# Side-chain changes in a nanobody against a DUF2794 domain-containing protein

The target, a DUF2794 domain-containing protein: MSDTDPIYAAARGAELVRFPVAAKERISFDRQELREIFNLYGRKVVSGEWRDYALDFLKDRAVFSVFRRASEMPLYRIVKDPALARRQGTYAVITATGLVVKRGHELRNVLRVLDKPRLLVN

The starting binder, a 122-residue nanobody: QVQLVESGGGLVQAGGSLRLSCAASGFTFSDYNMAWFRRAPGKEREFVAAIFSIVDFTFYTDSVKGRFTISRDHAKNTVSLQMNSLRPEDTAVYYCAALSVRRQRFSEPDYWGQGTRVTVSA

The two are predicted to dock like this:
Amino acid sequence: MSDTDPIYAAARGAELVRFPVAAKERISFDRQELREIFNLYGRKVVSGEWRDYALDFLKDRAVFSVFRRASEMPLYRIVKDPALARRQGTYAVITATGLVVKRGHELRNVLRVLDKPRLLVN
Amino acid sequence: QVQLVESGGGLVQAGGSLRLSCAASGFTFSDYNMAWFRRAPGKEREFVAAIFSIVDFTFYTDSVKGRFTISRDHAKNTVSLQMNSLRPEDTAVYYCAALSVRRQRFSEPDYWGQGTRVTVSA
């Protein structure tokens, strides 16, 4: 049970009339998505390619930004945008300049763009 | 007042084991990823191992994989580093560090412990 779920606390065992409340909904990465992202991040930190990160959960998307240093521009952003699920796909990798390197429906496949070229070169 | 207090260092022969512990207080333990760093004589401080708060994800620098295990105890607010098959090159002062889950800066962890010395003799 999460302390951050007031609807869970209010809804048990009875039908209740909800007061209209302007709920702030945010898009986040789920546990499996975070595991995939952090697995990649861990390899890149150990290799020295990446150092710092930031997580942002916004109303319309979730963003994982990765940096060489947090005071600089991000090297890449990994974006989850559910509004695109029925188009080119929910997930994208985006460069510092805004170029979409890969978009797709499955996070694992989209993340491979950051990992596979390094493995092939080595 | 934030405190990270390391313990468990000492002198050990090559091939031996030590278990380091870090007691954390003064902050919400789940808001931080925890890590171990080390500084060998004459060298810069280097990353050793990390354990993330949101997911039970761990990662290690290559030189310690398979020999060191990081773990955390949420009930006791401690993080531990089990060090097996120790080598003379593992000789260093080992530091516990706390890094914000939302904005992780490996180059500038938010909090450091004072360090515990590990010496591995041939």

The target site pairs a helical face, carrying F38, Y41 and V45, with a strand running from R51 to F57. The binder's CDR2 lies against the helix, while CDR3 follows the strand through backbone hydrogen bonds. Numbering is sequential along each chain, not an antibody scheme.

No experiment stands behind these structures or binding outcomes; all are predictions. Each mutant is compared with its parent, the best design so far.

## F106->N

Say we engineer F106->N into the binder. Is the prediction gain, loss, or no real change in binding?

Result: Loss. Asparagine keeps the backbone hydrogen bond to target D52 but gives up the ring's packing against target V45 and R51. The binder shifts, and a new hydrogen bond from its S107 to target R51 apparently cannot compensate. F106 stays.

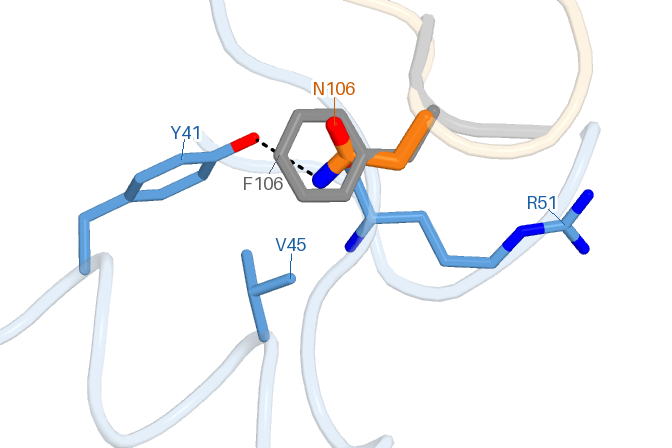
F106->N near target Y41, V45 and R51, with the old side chain gray, the new one orange and target residues blue. Each close-up shows one of several predicted models, with close polar atoms joined by dashes; a bond that most other predictions lack is treated as absent in the text.

## F59->V

Does the F59->V mutant retain less predicted affinity than the parent?

Result: No, about the same. In CDR2, phenylalanine covers target G42 and V45, whereas valine only grazes target V46. That packing seems dispensable, but with nothing gained, the parent stands.

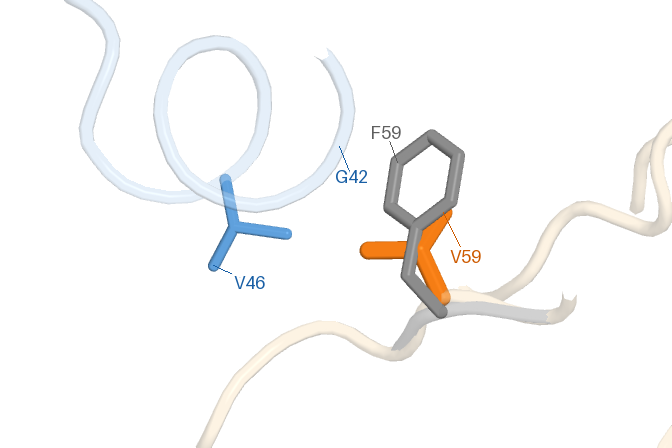
F59->V beside target G42 and V46, with the parent laid onto the new pose.

## N33->T

Is predicted binding gained or reduced with N33->T?

Result: Reduced. N33, in CDR1, hydrogen-bonds to target Y53, and threonine may be too short to do so. The mutant cannot be placed reliably, leaving that explanation tentative. We keep N33.

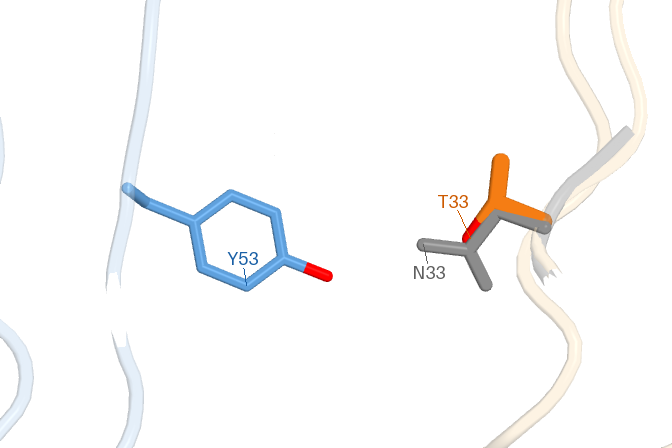
N33->T near target Y53, with the mutant laid onto the parent's pose.

## I54->Q and F106->Q

Is modelled binding worse or better with I54->Q and F106->Q together?

Result: Far worse. In the parent, I54 brushes target R31 and L34, and F106 rests on target V45 and R51. Both hydrophobic side chains become polar, but the mutant has no trustworthy pose and we cannot divide the blame. Neither change is kept.

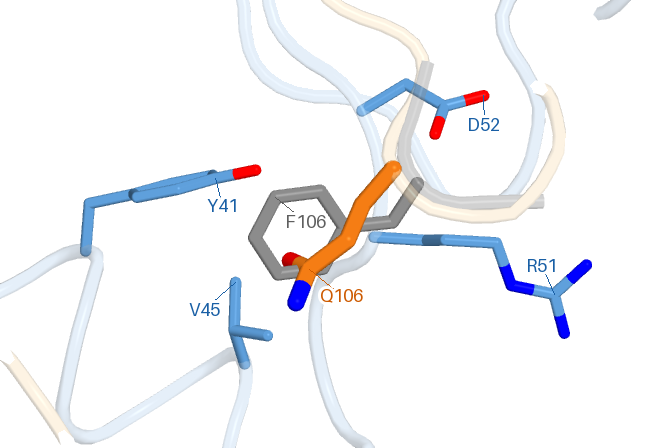
F106->Q laid onto the parent's pose, among target Y41, V45, R51 and D52.

## D56->G

Suppose we put D56->G into the binder. Should we expect gain, loss, or no real change in binding?

Result: A predicted gain, giving us a new parent. The CDR2 aspartate hardly reaches target R35, and glycine makes no consistent contact, so contacts do not explain it. The pose moves; perhaps glycine's backbone freedom lets the loop settle better.

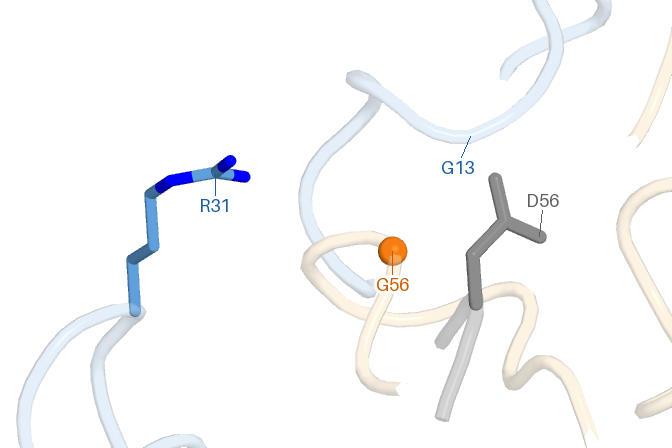
Binder D56->G with target G13 and R31.

## R102->T

Does the R102->T mutant hold less computed affinity than the parent?

Result: Yes, it holds less, and is set aside. Both residues pair their CDR3 backbone with that of target L55, although the binder repositions. With that bond intact, the cause is unclear; a short, beta-branched side chain may fit poorly here.

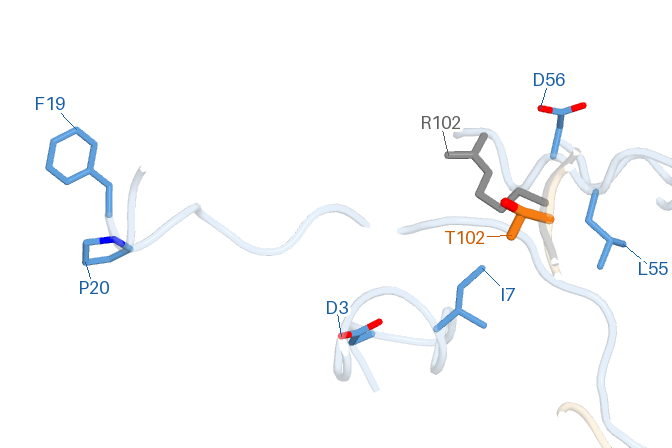
R102->T with target D3, I7, F19, P20, L55 and D56.

## I54->L and R102->L

Is modelled binding gained or reduced with I54->L plus R102->L?

Result: Gained, and both changes carry forward. Binder L102 keeps the backbone bond to target L55 and now packs against that residue too. In the shifted pose, binder L54 contacts target L34, where isoleucine reaches both L34 and F38. The added hydrophobic contact on the strand may help, but neither change is tested alone.

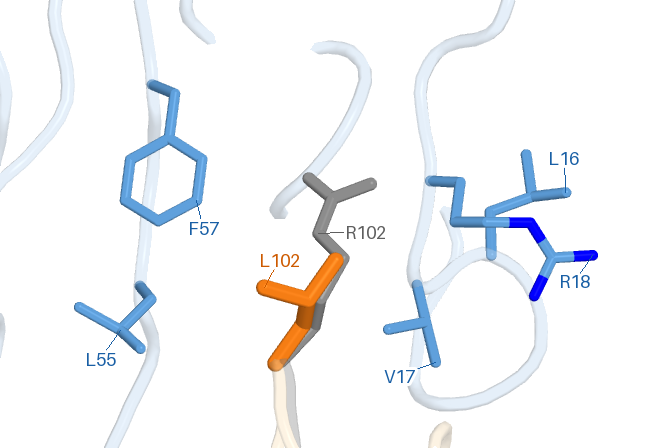
R102->L near target L16, V17, R18, L55 and F57, with the parent laid onto the new pose.

## F106->V

Is predicted binding worse or better with F106->V?

Result: Far worse, so F106 remains. The backbone bond to target D52 survives, but packing on target V45 and R51 disappears. The pose shifts, and binder V55 loses contact with target R31. Hydrophobicity alone seems insufficient; the position probably needs the ring's size.

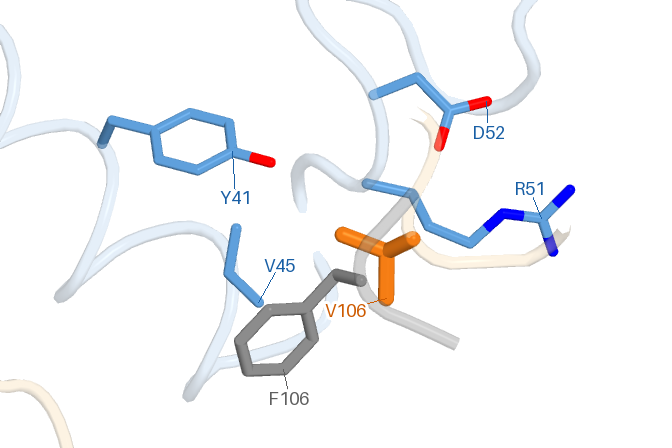
F106->V among target Y41, V45, R51 and D52.

## R105->Q

Say we build R105->Q into CDR3. Gain, loss, or no real change in computed binding?

Result: A large loss, and we keep arginine. In an altered pose, glutamine packs against target D52 and A70, which arginine only skims in this parent. Packing therefore does not explain the loss; removing a positive charge near acidic D52 might.

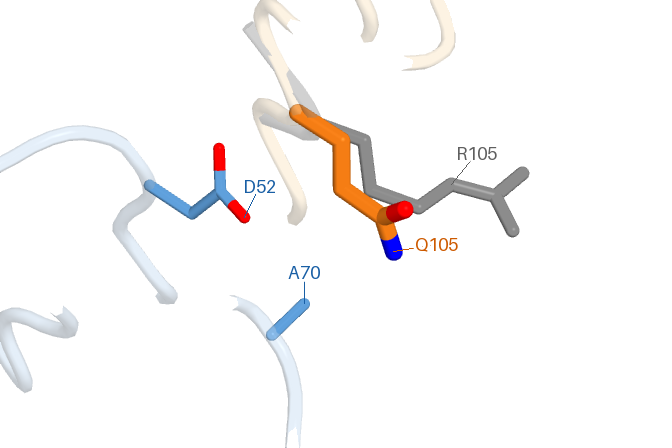
R105->Q beside target D52 and A70, with the parent laid onto the new pose.

## F52->S

Is the F52->S mutant expected to retain less affinity than the parent?

Result: Yes, less. The CDR2 ring sits against target F38, Y41 and Y53, spanning helix and strand, while serine scarcely reaches F38. Binder L54 and F59 pick up contacts with target F38 and Y41 respectively, apparently too little to replace the aromatic cluster. F52 stays.

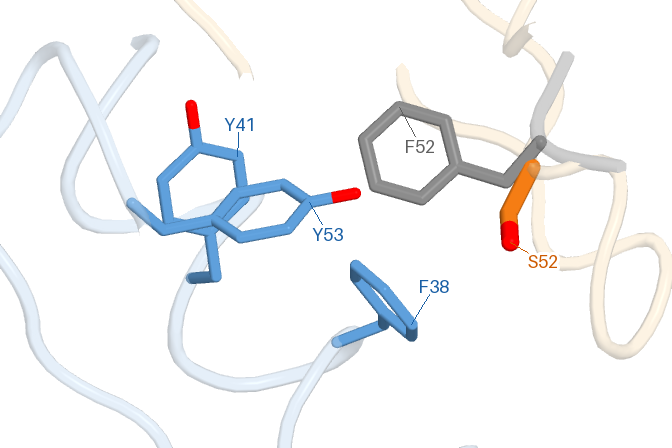
F52->S with target F38, Y41 and Y53.

## V55->G

Is computed binding gained or reduced with V55->G?

Result: Reduced, so valine stays. It lies against target R31, L34 and R35, with a backbone hydrogen bond to R35. Glycine holds none of these steadily, and the binder moves, suggesting that valine helps seat CDR2 on the helix.

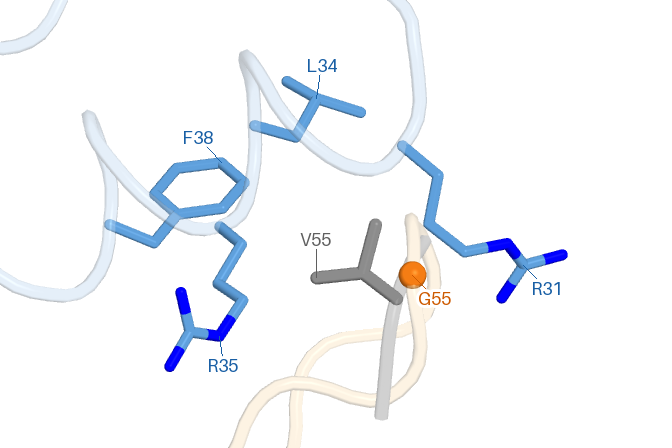
V55->G with target R31, L34, R35 and F38.

## Q104->N

Is binding predicted to be worse or better with Q104->N?

Result: Better, and this mutant becomes the parent. Asparagine gives up a hydrogen bond to target Y41 but keeps the backbone pairing and packing with target Y53. As the pose adjusts, binder L54 and V55 reach target F38, and binder F106 reaches Y41. The shorter amide may let these hydrophobic groups settle closer.

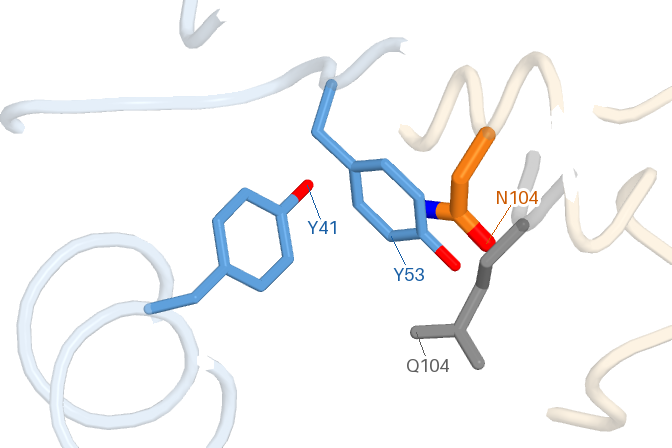
Q104->N beside target Y41 and Y53.

## V55->T

Suppose we introduce V55->T. Gain, loss, or no real change in modelled binding?

Result: Loss, and the parent stands. Threonine still contacts target L34 and R35 and adds a backbone hydrogen bond to R35, but loses valine's packing on target R31 and F38. The shapes are similar, so a hydroxyl probably suits this patch less than a methyl does.

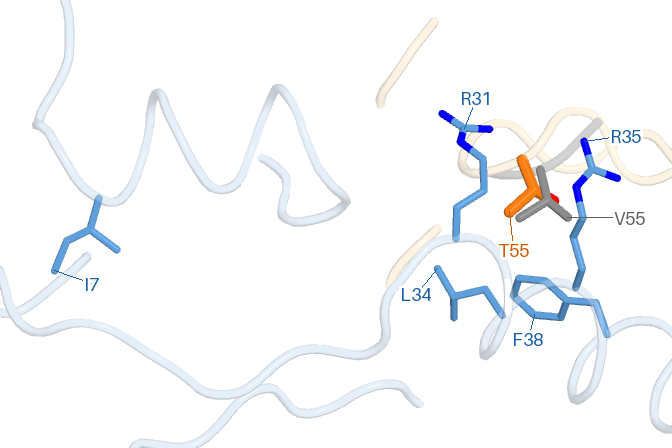
V55->T with target I7, R31, L34, R35 and F38.

## F57->V

Does the binder with F57->V retain less predicted affinity than the parent?

Result: No, roughly the same. Valine preserves the contacts with target F38 and N39 and adds R35, so a ring seems unnecessary at this CDR2 position. The change is not carried forward.

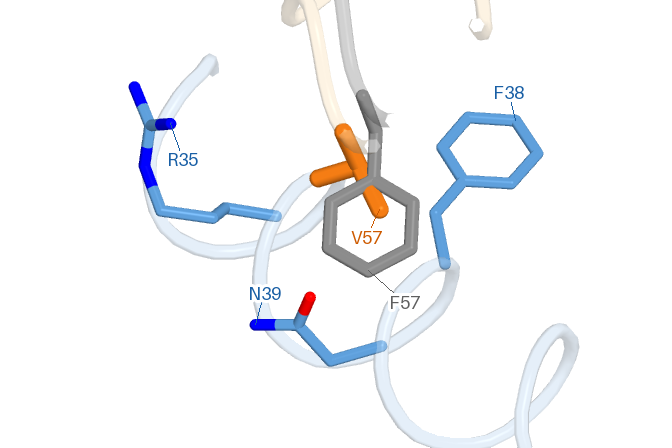
Binder F57->V with target R35, F38 and N39.

## N104->L

Is binding expected to be gained or reduced with N104->L?

Result: Greatly reduced, so N104 remains. Leucine keeps the backbone bond and packing with target Y53, but its neighbours suffer: binder R105 loses its packing on target D52, and binder F106 loses target Y41 and V45. A bulkier, nonpolar group may disturb how this stretch of CDR3 sits.

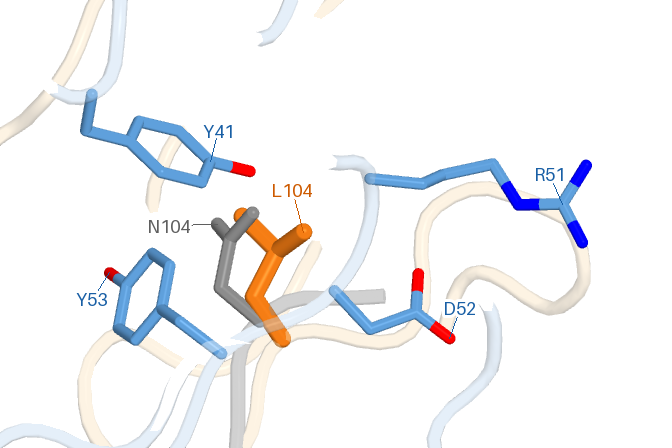
N104->L among target Y41, R51, D52 and Y53.

## R105->K

Is computed binding worse or better with R105->K?

Result: Neither; it is essentially unchanged, and arginine stays. Lysine rests on target D52 and A70 just as arginine does here. Since neutral glutamine makes those contacts too yet fares badly, positive charge is the likely requirement.

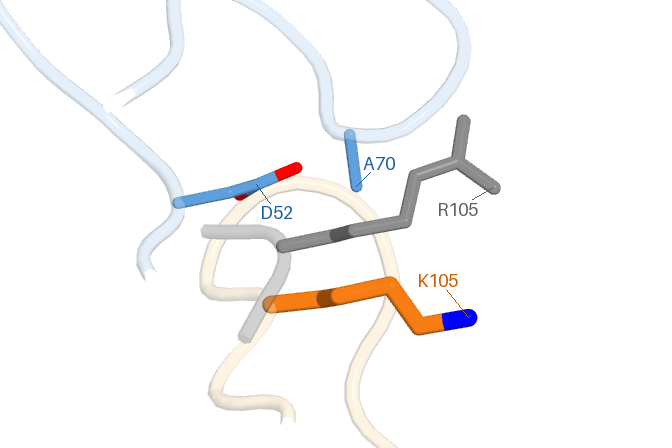
R105->K beside target D52 and A70.

## What this target wants from a binder

The best design overall carries I54->L, D56->G, R102->L and Q104->N. Its interface is confidently modelled, and it is predicted to bind far better than the start.

Its sequence: QVQLVESGGGLVQAGGSLRLSCAASGFTFSDYNMAWFRRAPGKEREFVAAIFSLVGFTFYTDSVKGRFTISRDHAKNTVSLQMNSLRPEDTAVYYCAALSVLRNRFSEPDYWGQGTRVTVSA

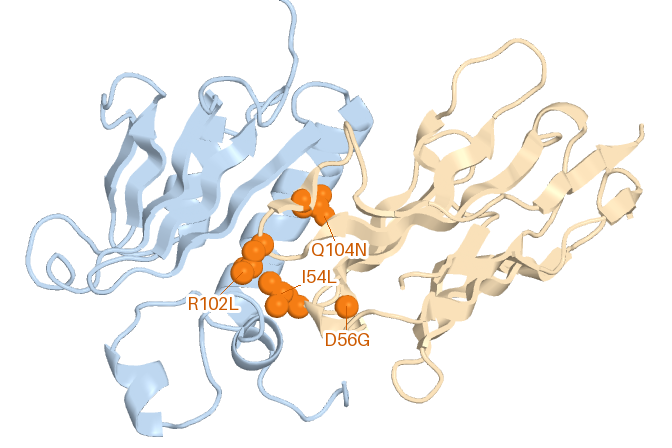
The final complex, with the target pale blue, the binder pale orange and side chains that differ from the start as orange spheres.

Along the target strand, the predictions favor a CDR3 whose backbone hydrogen-bonds to target D52, Y53 and L55. On that loop they prefer a short amide at 104, a positive charge at 105, and phenylalanine at 106 against target Y41 and V45. Leucine at binder 102 is favored together with leucine at 54.

Toward the helix, they favor an aromatic ring at binder 52 and hydrophobic side chains at 54 and 55, covering target L34 and F38, followed by glycine at binder 56. Binder N33 supplies a hydrogen bond to target Y53, while binder 57 and 59 each tolerate valine.

The predictions argue against replacing the binder's rings at 52 or 106 with smaller residues, neutralizing 105, placing leucine at 104, using glycine or threonine at 55, or putting threonine at 33 or 102.